Side-chain edits in a minibinder against FliJ

The target was the flagellar export protein FliJ from Notoacmeibacter.

Target sequence: MIATLSRLRAQREQERDRLRILLMGVEREMDEIESLIARDNQSLDRFVGMIGKRRGALREQAESLRESIKALSLDLKREERWMDNIRDDQRRAEHESATLAREEDLANRLSSDDI

Starting binder sequence: SKAAIRRYLEGDPEIRRIRADLERAGKGFDFEDMLSAVVSLADPRGSSLPEAKEQFLFLHRIFEDDRQ

Folding the sequences together gives this model.
């Protein structure tokens, strides 16, 4: 169970990292567009339509990537908490078993003194 | 100067390759329009030659992607 969840979580981490790299590229390109249009717009008159179209597409792509990264990050946090709870339950069960074993061993030693 | 920037871009191997590709595709005027736009945008006080090249490559990428 834990091993399977760890592999699935690792796959989600890799996908989130991939999306972050894509987002960095999109944000870099958006910065390049803003740098390009910050100057004289008349020099770009022929290209205004395609620049605007590209700018809009990049904005949509960045928003979509940010939402996907956020969703993956929330999923990863929930999975880590669940795995931590399983580990804590196992640790408690092992502690209880060890305690019961010590109590049983003490009781057995006391009982063997009767014979 | 703008003339120096144009000469630099026209001499660059990567930009020369793009020119050849566009001319082969019948888009030599598109190359000239992109080159002229970048040269006209160059700020003589602050624009560097590598910056002008990056602006041209970026405009060219927008041009090519718009046709897809």
């Amino acid at each position: 169970m834990i091993a399977t969840l760890s592999r699935l979580r690792a796959q989600r981490e890799q996908e989130r990292d991939r999306l972050r790299i894509l987002l960095m590229g999109v944000e870099r390109e958006m910065d390049e567009i803003e740098s390009l249009i910050a100057r004289d717009n008349q020099s770009l008159d022929r290209f205004v339509g395609m620049i605007g179209k590209r700018r809009g597409a990049l904005r949509e792509q960045a928003e979509s990537l940010r939402e996907s990264i956020k969703a993956l990050s929330l999923d990863l946090k929930r999975e880590e908490r669940w795995m931590d709870n399983i580990r804590d339950d196992q640790r408690r069960a092992e502690h209880e078993s060890a305690t019961l074993a010590r109590e049983e061993d003490l009781a057995n030693r006391l009982s063997s003194d009767d014979i | 100067s703008k003339a120096a920037i144009r000469r630099y871009l026209e001499g660059d191997p990567e930009i020369r390759r793009i020119r050849a590709d566009l001319e082969r595709a019948g888009k030599g005027f598109d190359f000239e329009d992109m080159l002229s736009a970048v040269v006209s945008l160059a700020d003589p006080r602050g624009s560097s030659l590598p910056e002008a090249k990056e602006q041209f490559l970026f405009l060219h990428r927008i041009f090519e992607d718009d046709r897809q």

All structures here were predicted, and each verdict on binding was computed from them rather than measured.

Under P44S, the predicted affinity of the binder moved upward. Neither proline nor serine at this position in the binder's third helix kept a steady contact with the target, but the neighbouring binder residue R45 gained hydrogen bonds to the backbone of target S35 and L36. Proline restricts the main chain and lacks an amide hydrogen, so its removal may have let the arginine settle into a better position. This candidate became the parent sequence.

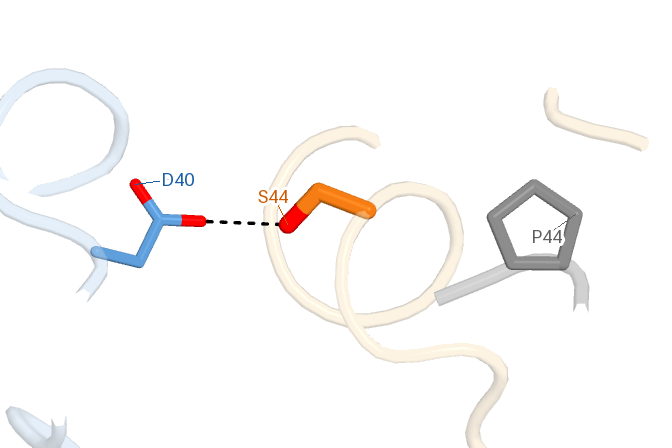
P44S near target D40, with the old binder laid onto the new pose; the old side chain is gray, the new one orange and the target's residues blue. Here and below, any dashes link polar atoms that lie close in one sampled model; the text counts only contacts that most of the models share.

The F29Q edit pushed predicted binding essentially nowhere. Binder F29, also in the third helix, only grazed target R46, and glutamine did the same. Elsewhere, binder R61 was no longer close to the like-charged target R54, with no evident benefit. The aromatic ring apparently contributed little at this fringe of the interface, and the edit was not kept.

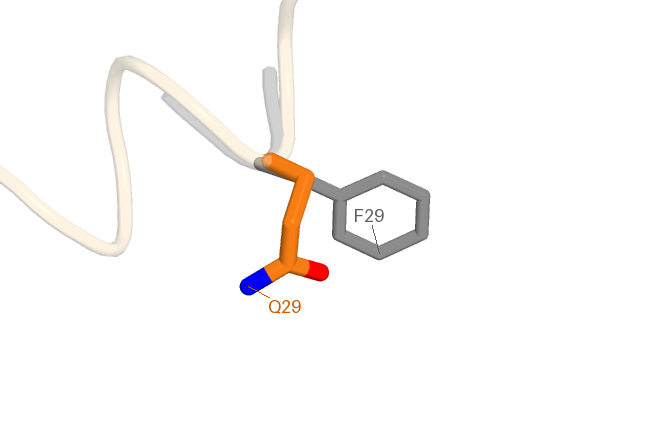
F29Q, with no target residue near enough to be drawn.

The L41F candidate was predicted to be a far worse binder than the parent sequence. Binder L41, in the third helix, had made only light contact with target L36 and S43, yet with phenylalanine the binder could not be placed reliably on the target. Light contact need not mean spare room, and a rigid ring may have been too large here. Leucine stayed.

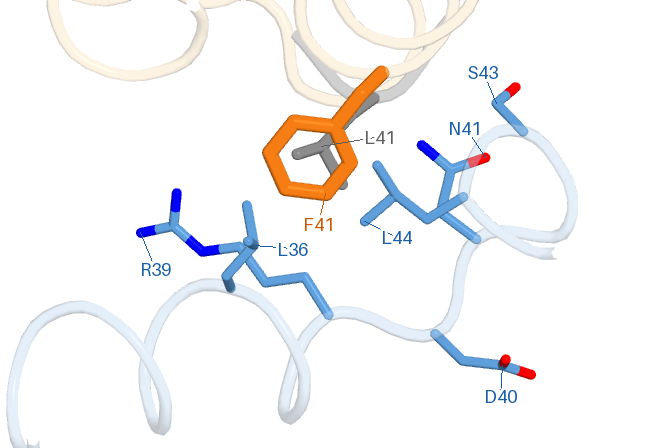
L41F among target L36, R39, D40, N41, S43 and L44.

Compared with the parent sequence, M34Q was expected to bind worse. Binder M34 rested against the ring of target F47. Glutamine kept that contact, but nearby in the third helix binder D30 lost its salt bridge to target R46, and binder D33 lost touch with target F47. A polar amide was probably a poorer partner for the ring than methionine's nonpolar, polarizable side chain. The edit was dropped.

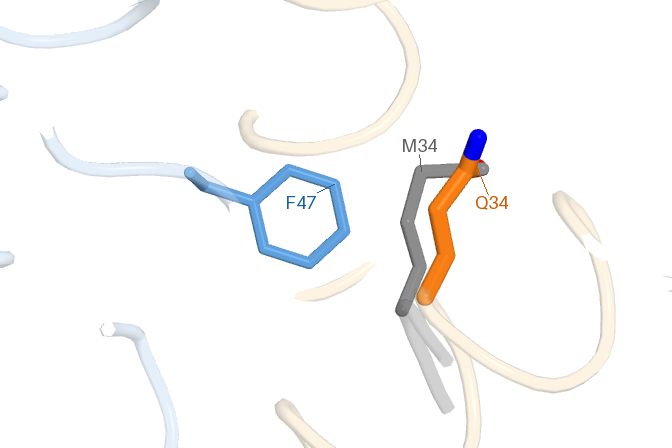
M34Q beside target F47.

Under D33I, the modelled affinity fell sharply. Binder D33 had lain against target R46 and F47 and formed a salt bridge with the arginine. Isoleucine could offer no such charge pairing and brought a branched hydrocarbon next to a charged group, which may have been the trouble. No dependable complex emerged from which to read new contacts, and aspartate was retained.

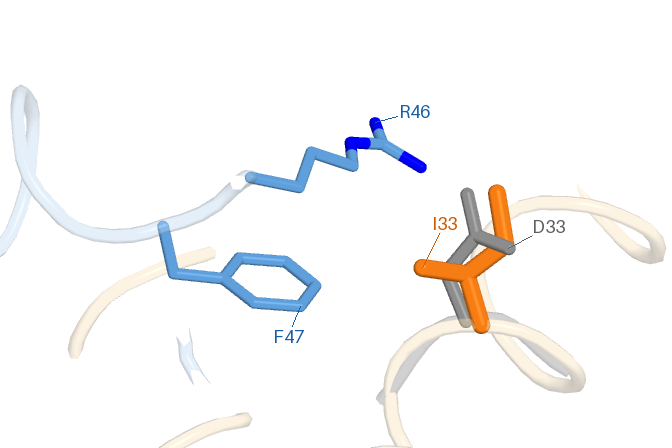
D33I with target R46 and F47, the candidate laid onto the parent's pose.

The A37H edit pushed predicted binding far downward. Binder A37, a helical turn beyond positions 33 and 34, had sat against target F47, and the histidine candidate had no well-defined binding arrangement. When a side chain as short as alanine reaches the partner, the two backbones are usually close, so an imidazole ring probably did not fit. The parent sequence stood.

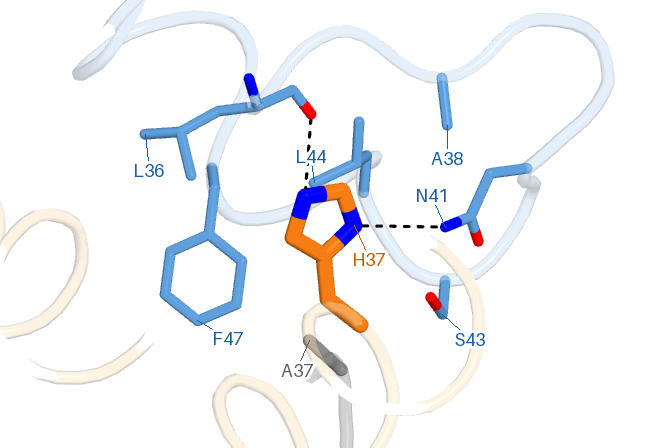
A37H among target L36, A38, N41, S43, L44 and F47.

Against this target, the A37W candidate was computed to be a much poorer binder than the parent sequence. The methyl group that had met target F47 gave way to the largest side chain, and the position of the binder again became uncertain. Although tryptophan can stack with phenylalanine, this result and the histidine one suggested a shortage of space. Alanine remained.

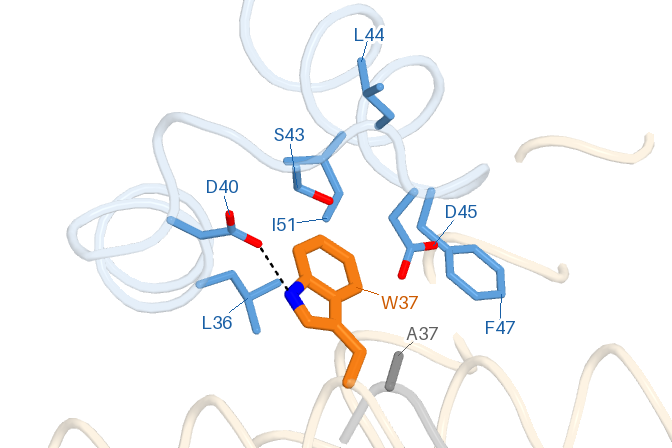
A37W among target L36, D40, S43, L44, D45, F47 and I51.

Relative to the parent sequence, M34I was predicted to bind worse. Isoleucine leaned on target F47 as methionine had, and no other contact changed, so the contacts did not explain the loss. Taken with M34Q, it suggested that the site favored a side chain both nonpolar and flexible, whereas isoleucine branches close to the backbone. Methionine was kept.

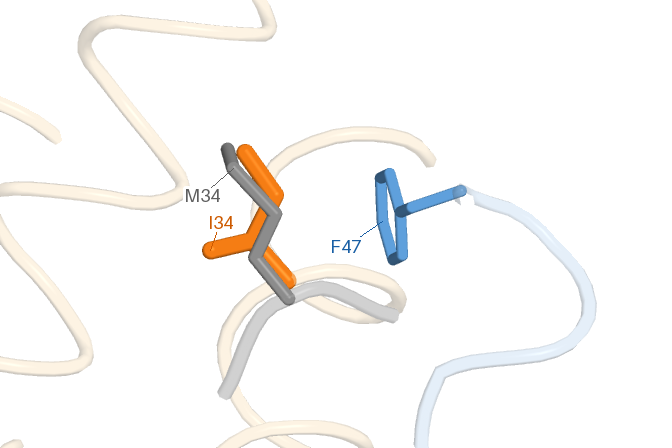
M34I beside target F47.

Under D33F, the computed affinity dropped steeply. The aspartate that had paired with target R46 was gone, and the candidate could not be positioned with any certainty. An aromatic ring can in principle associate with either target R46 or F47, but phenylalanine, like isoleucine, seemed no substitute for the carboxylate. The edit was discarded.

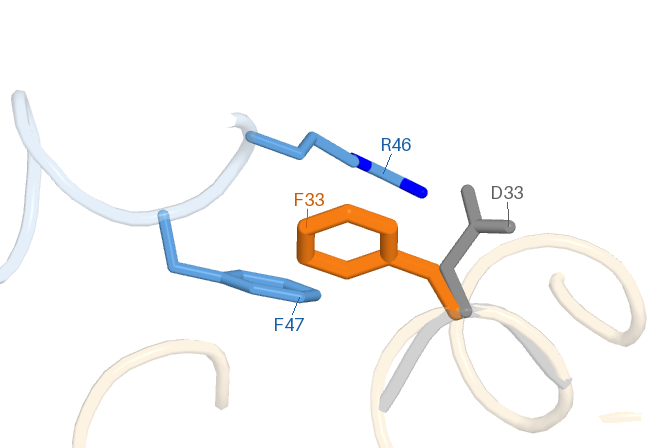
D33F with target R46 and F47, the candidate laid onto the parent's pose.

The D33K edit pushed modelled binding downward. Lysine still lay along target R46, but it replaced the salt bridge with a meeting of positive charges and no longer touched target F47. Binder D30 also lost its bridge to that arginine. Repulsion was a plausible cause, yet the penalty was smaller than with isoleucine or phenylalanine, suggesting that polarity or flexibility mattered here as well as charge. Aspartate stayed.

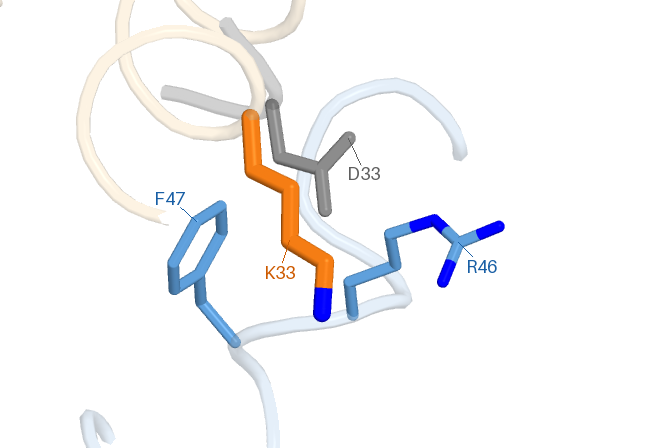
D33K beside target R46 and F47.

The F58V candidate was predicted to be a better binder than the parent sequence. In the binder's fourth helix, F58 had spread across target E29, E32, I33 and L36, and valine kept all of these but E29. Binder R61 now lay against target E29 and was clear of the like-charged target R54, while binder R45 gained a hydrogen bond to the backbone of target R39. The smaller side chain may have let the helices seat more comfortably while still covering the hydrophobic patch. This apparently outweighed a new approach of binder E54 to the like-charged target E32 and the loss of contact between binder D33 and target F47. F58V joined P44S in the parent sequence.

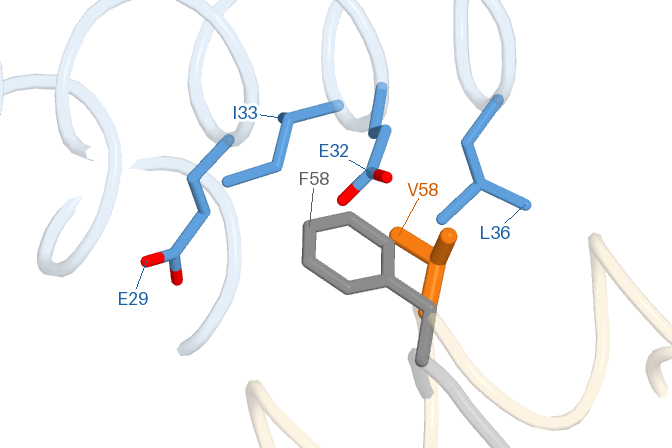
F58V with target E29, E32, I33 and L36.

Set against the new parent sequence, D43Y was expected to bind about equally well. Binder D43 had formed a salt bridge with target R39 in the starting design, but in this parent it had no lasting target contact, and tyrosine found none either. That probably explained why so large a chemical change mattered so little. It was not carried forward.

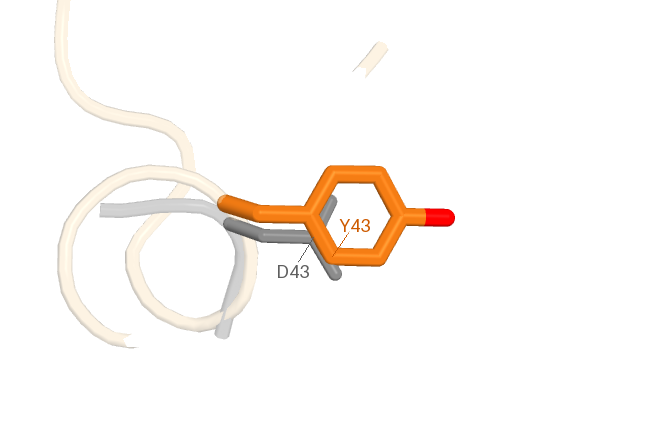
D43Y, with no target residue close enough to be drawn.

Under S40Y, the predicted affinity moved downward. Binder S40, in the third helix, had just brushed target S43. Tyrosine made fuller contact with that residue, but binder R45 lost its hydrogen bond to the backbone of target R39. The added bulk may have disturbed a polar interaction worth more than the new packing, and serine was retained.

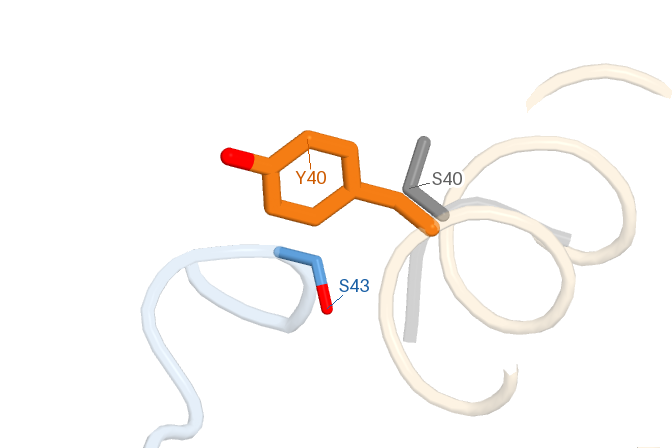
S40Y beside target S43.

The L41Y edit pushed computed binding sharply downward. In this parent, binder L41 nestled against target L44. Tyrosine touched target L36, N41 and L44 and formed hydrogen bonds to the backbone of target S35 and L36, while binder R45 lost its own bond to target L36. The ring may have crowded the site, as suspected for phenylalanine, and its hydroxyl may have competed with the arginine. Despite its wider contacts, tyrosine was not kept.

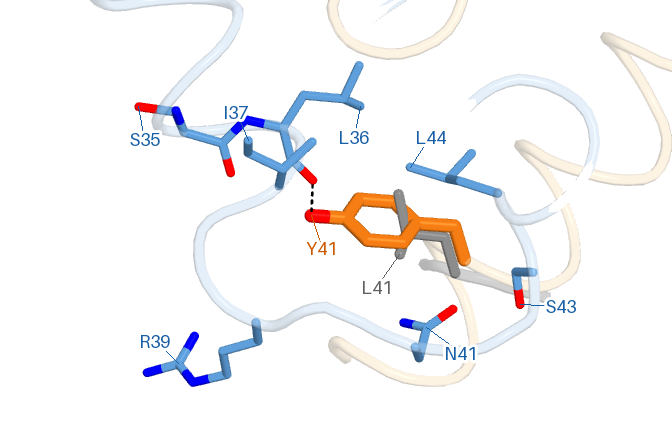
L41Y among target S35, L36, I37, R39, N41, S43 and L44.

In the predictions, the S40D candidate was about as good a binder as the parent sequence. Aspartate, like serine, made only glancing contact with target S43, and its charge found no partner. Binder position 40 thus seemed to accept a small polar side chain more readily than a bulky aromatic one. The parent sequence was unchanged.

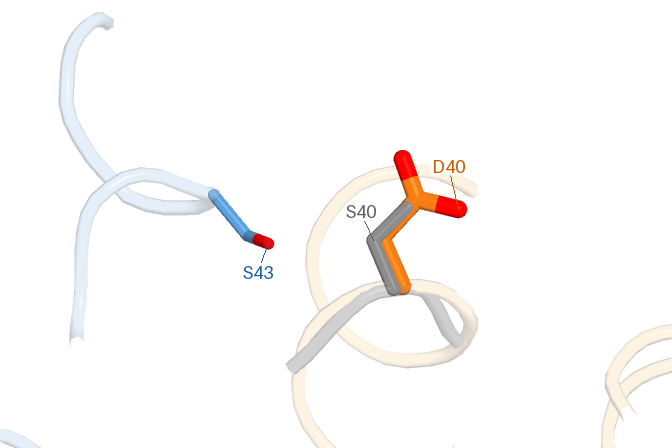
S40D beside target S43.

Compared with the parent sequence, D65A was predicted to bind better. Binder D65, in the fourth helix, had rested on target R54 and formed a salt bridge with it, but it also lay near the negatively charged target E29. Alanine kept the packing and shed both charge interactions. Relief of the repulsion, perhaps aided by alanine's preference for helices, seemed worth more than the salt bridge. D65A was carried forward with P44S and F58V.

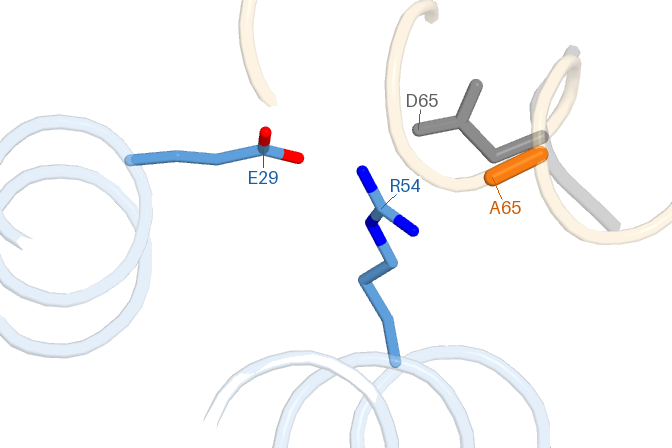
D65A with target E29 and R54.

Under D33E, the modelled affinity hardly moved. Glutamate preserved the salt bridge to target R46, although it no longer packed against that residue, and the backbone of binder A37 lost a hydrogen bond to target S43. Of the replacements tried at binder position 33, only this one kept the negative charge and only this one was tolerated, which pointed to charge mattering more than exact length. The parent sequence kept aspartate.

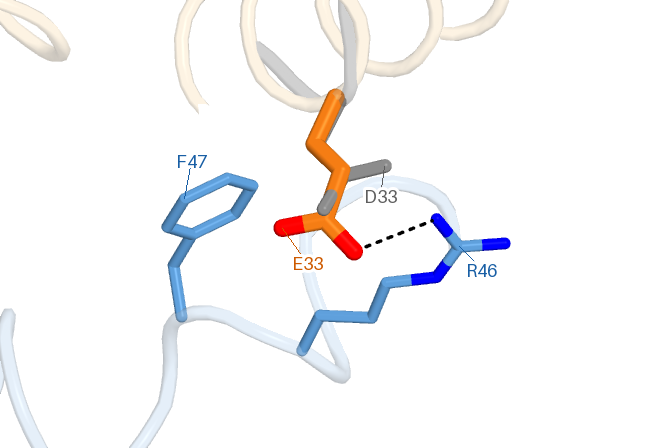
D33E beside target R46 and F47.

On balance, Q55M pushed predicted binding neither up nor down. Binder Q55, in the fourth helix, lay against target L36, as did methionine, and binder D30 regained a salt bridge to target R46 without a clear benefit. The two side chains have similar reach, which may have been all this contact required. The edit was not adopted.

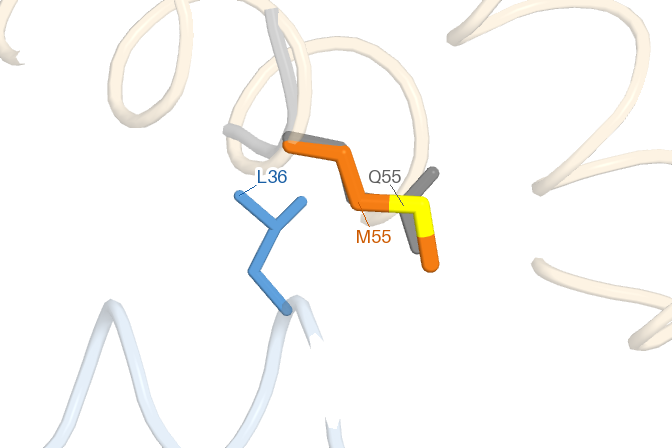
Q55M beside target L36.

The A37S candidate was computed to be roughly as good a binder as the parent sequence. Binder A37 had formed a hydrogen bond through its own backbone to target S43. Serine bonded to the backbone of that target residue, and binder L41 gained contact with it too. Unlike histidine and tryptophan, serine was apparently small enough to fit, but it brought no clear advantage and alanine stayed.

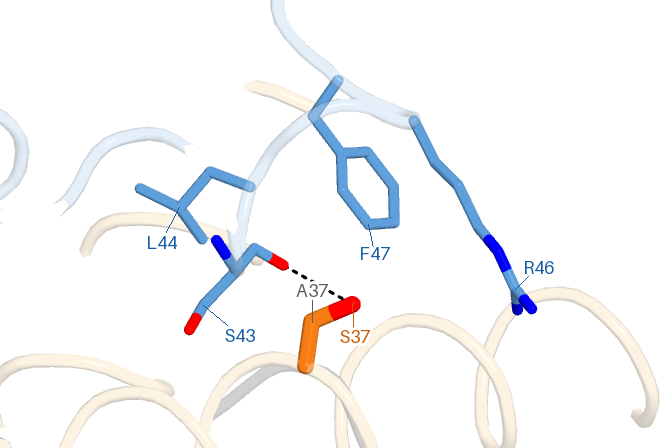
A37S with target S43, L44, R46 and F47.

The best design overall was P44S/F58V/D65A. It was predicted to bind far better than the starting design, and its interface was modelled with confidence.

Final binder sequence: SKAAIRRYLEGDPEIRRIRADLERAGKGFDFEDMLSAVVSLADSRGSSLPEAKEQFLVLHRIFEADRQ

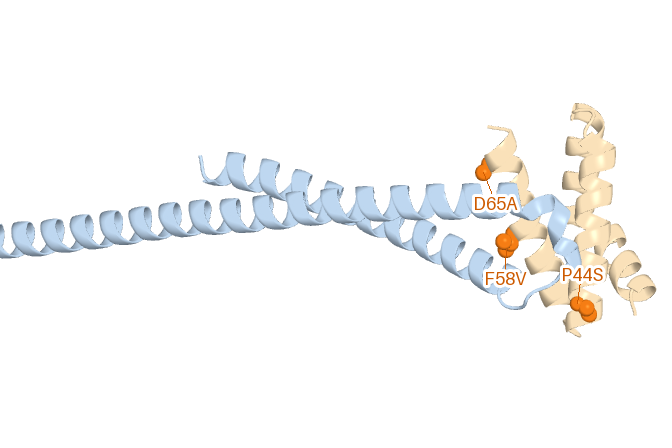
The whole final complex, with the target pale blue, the binder pale orange and the side chains changed by P44S/F58V/D65A as orange spheres.

The predictions favored a binder that met FliJ closely with its third and fourth helices. In the third, they favored an acidic residue at binder position 33 to pair with target R46, methionine at 34 against target F47, a residue as small as alanine or serine at 37 beside target S43, and leucine at 41 against target N41 and L44. Serine was preferred to proline at binder position 44, probably because it helped binder R45 reach the target backbone at S35 and L36.

In the fourth helix, they favored compact valine at binder position 58 against target E32, I33 and L36, and uncharged alanine at 65, where an acid met both attraction and repulsion. Binder L59, I62 and F63 together covered target I33, F47, M50 and I51, while binder R61 and D66 formed salt bridges with target E32 and K53 respectively, although no edit tested these positions.

Binder positions 29, 43 and 55 tolerated the edits tried without gain. The predictions argued most strongly against aromatic rings at binder positions 37 and 41 and hydrophobic residues at 33, and also against lysine at 33, glutamine or isoleucine at 34, and tyrosine at 40. Wherever a ring was added along the contact face of the third helix, predicted binding fell, even when the ring made new contacts.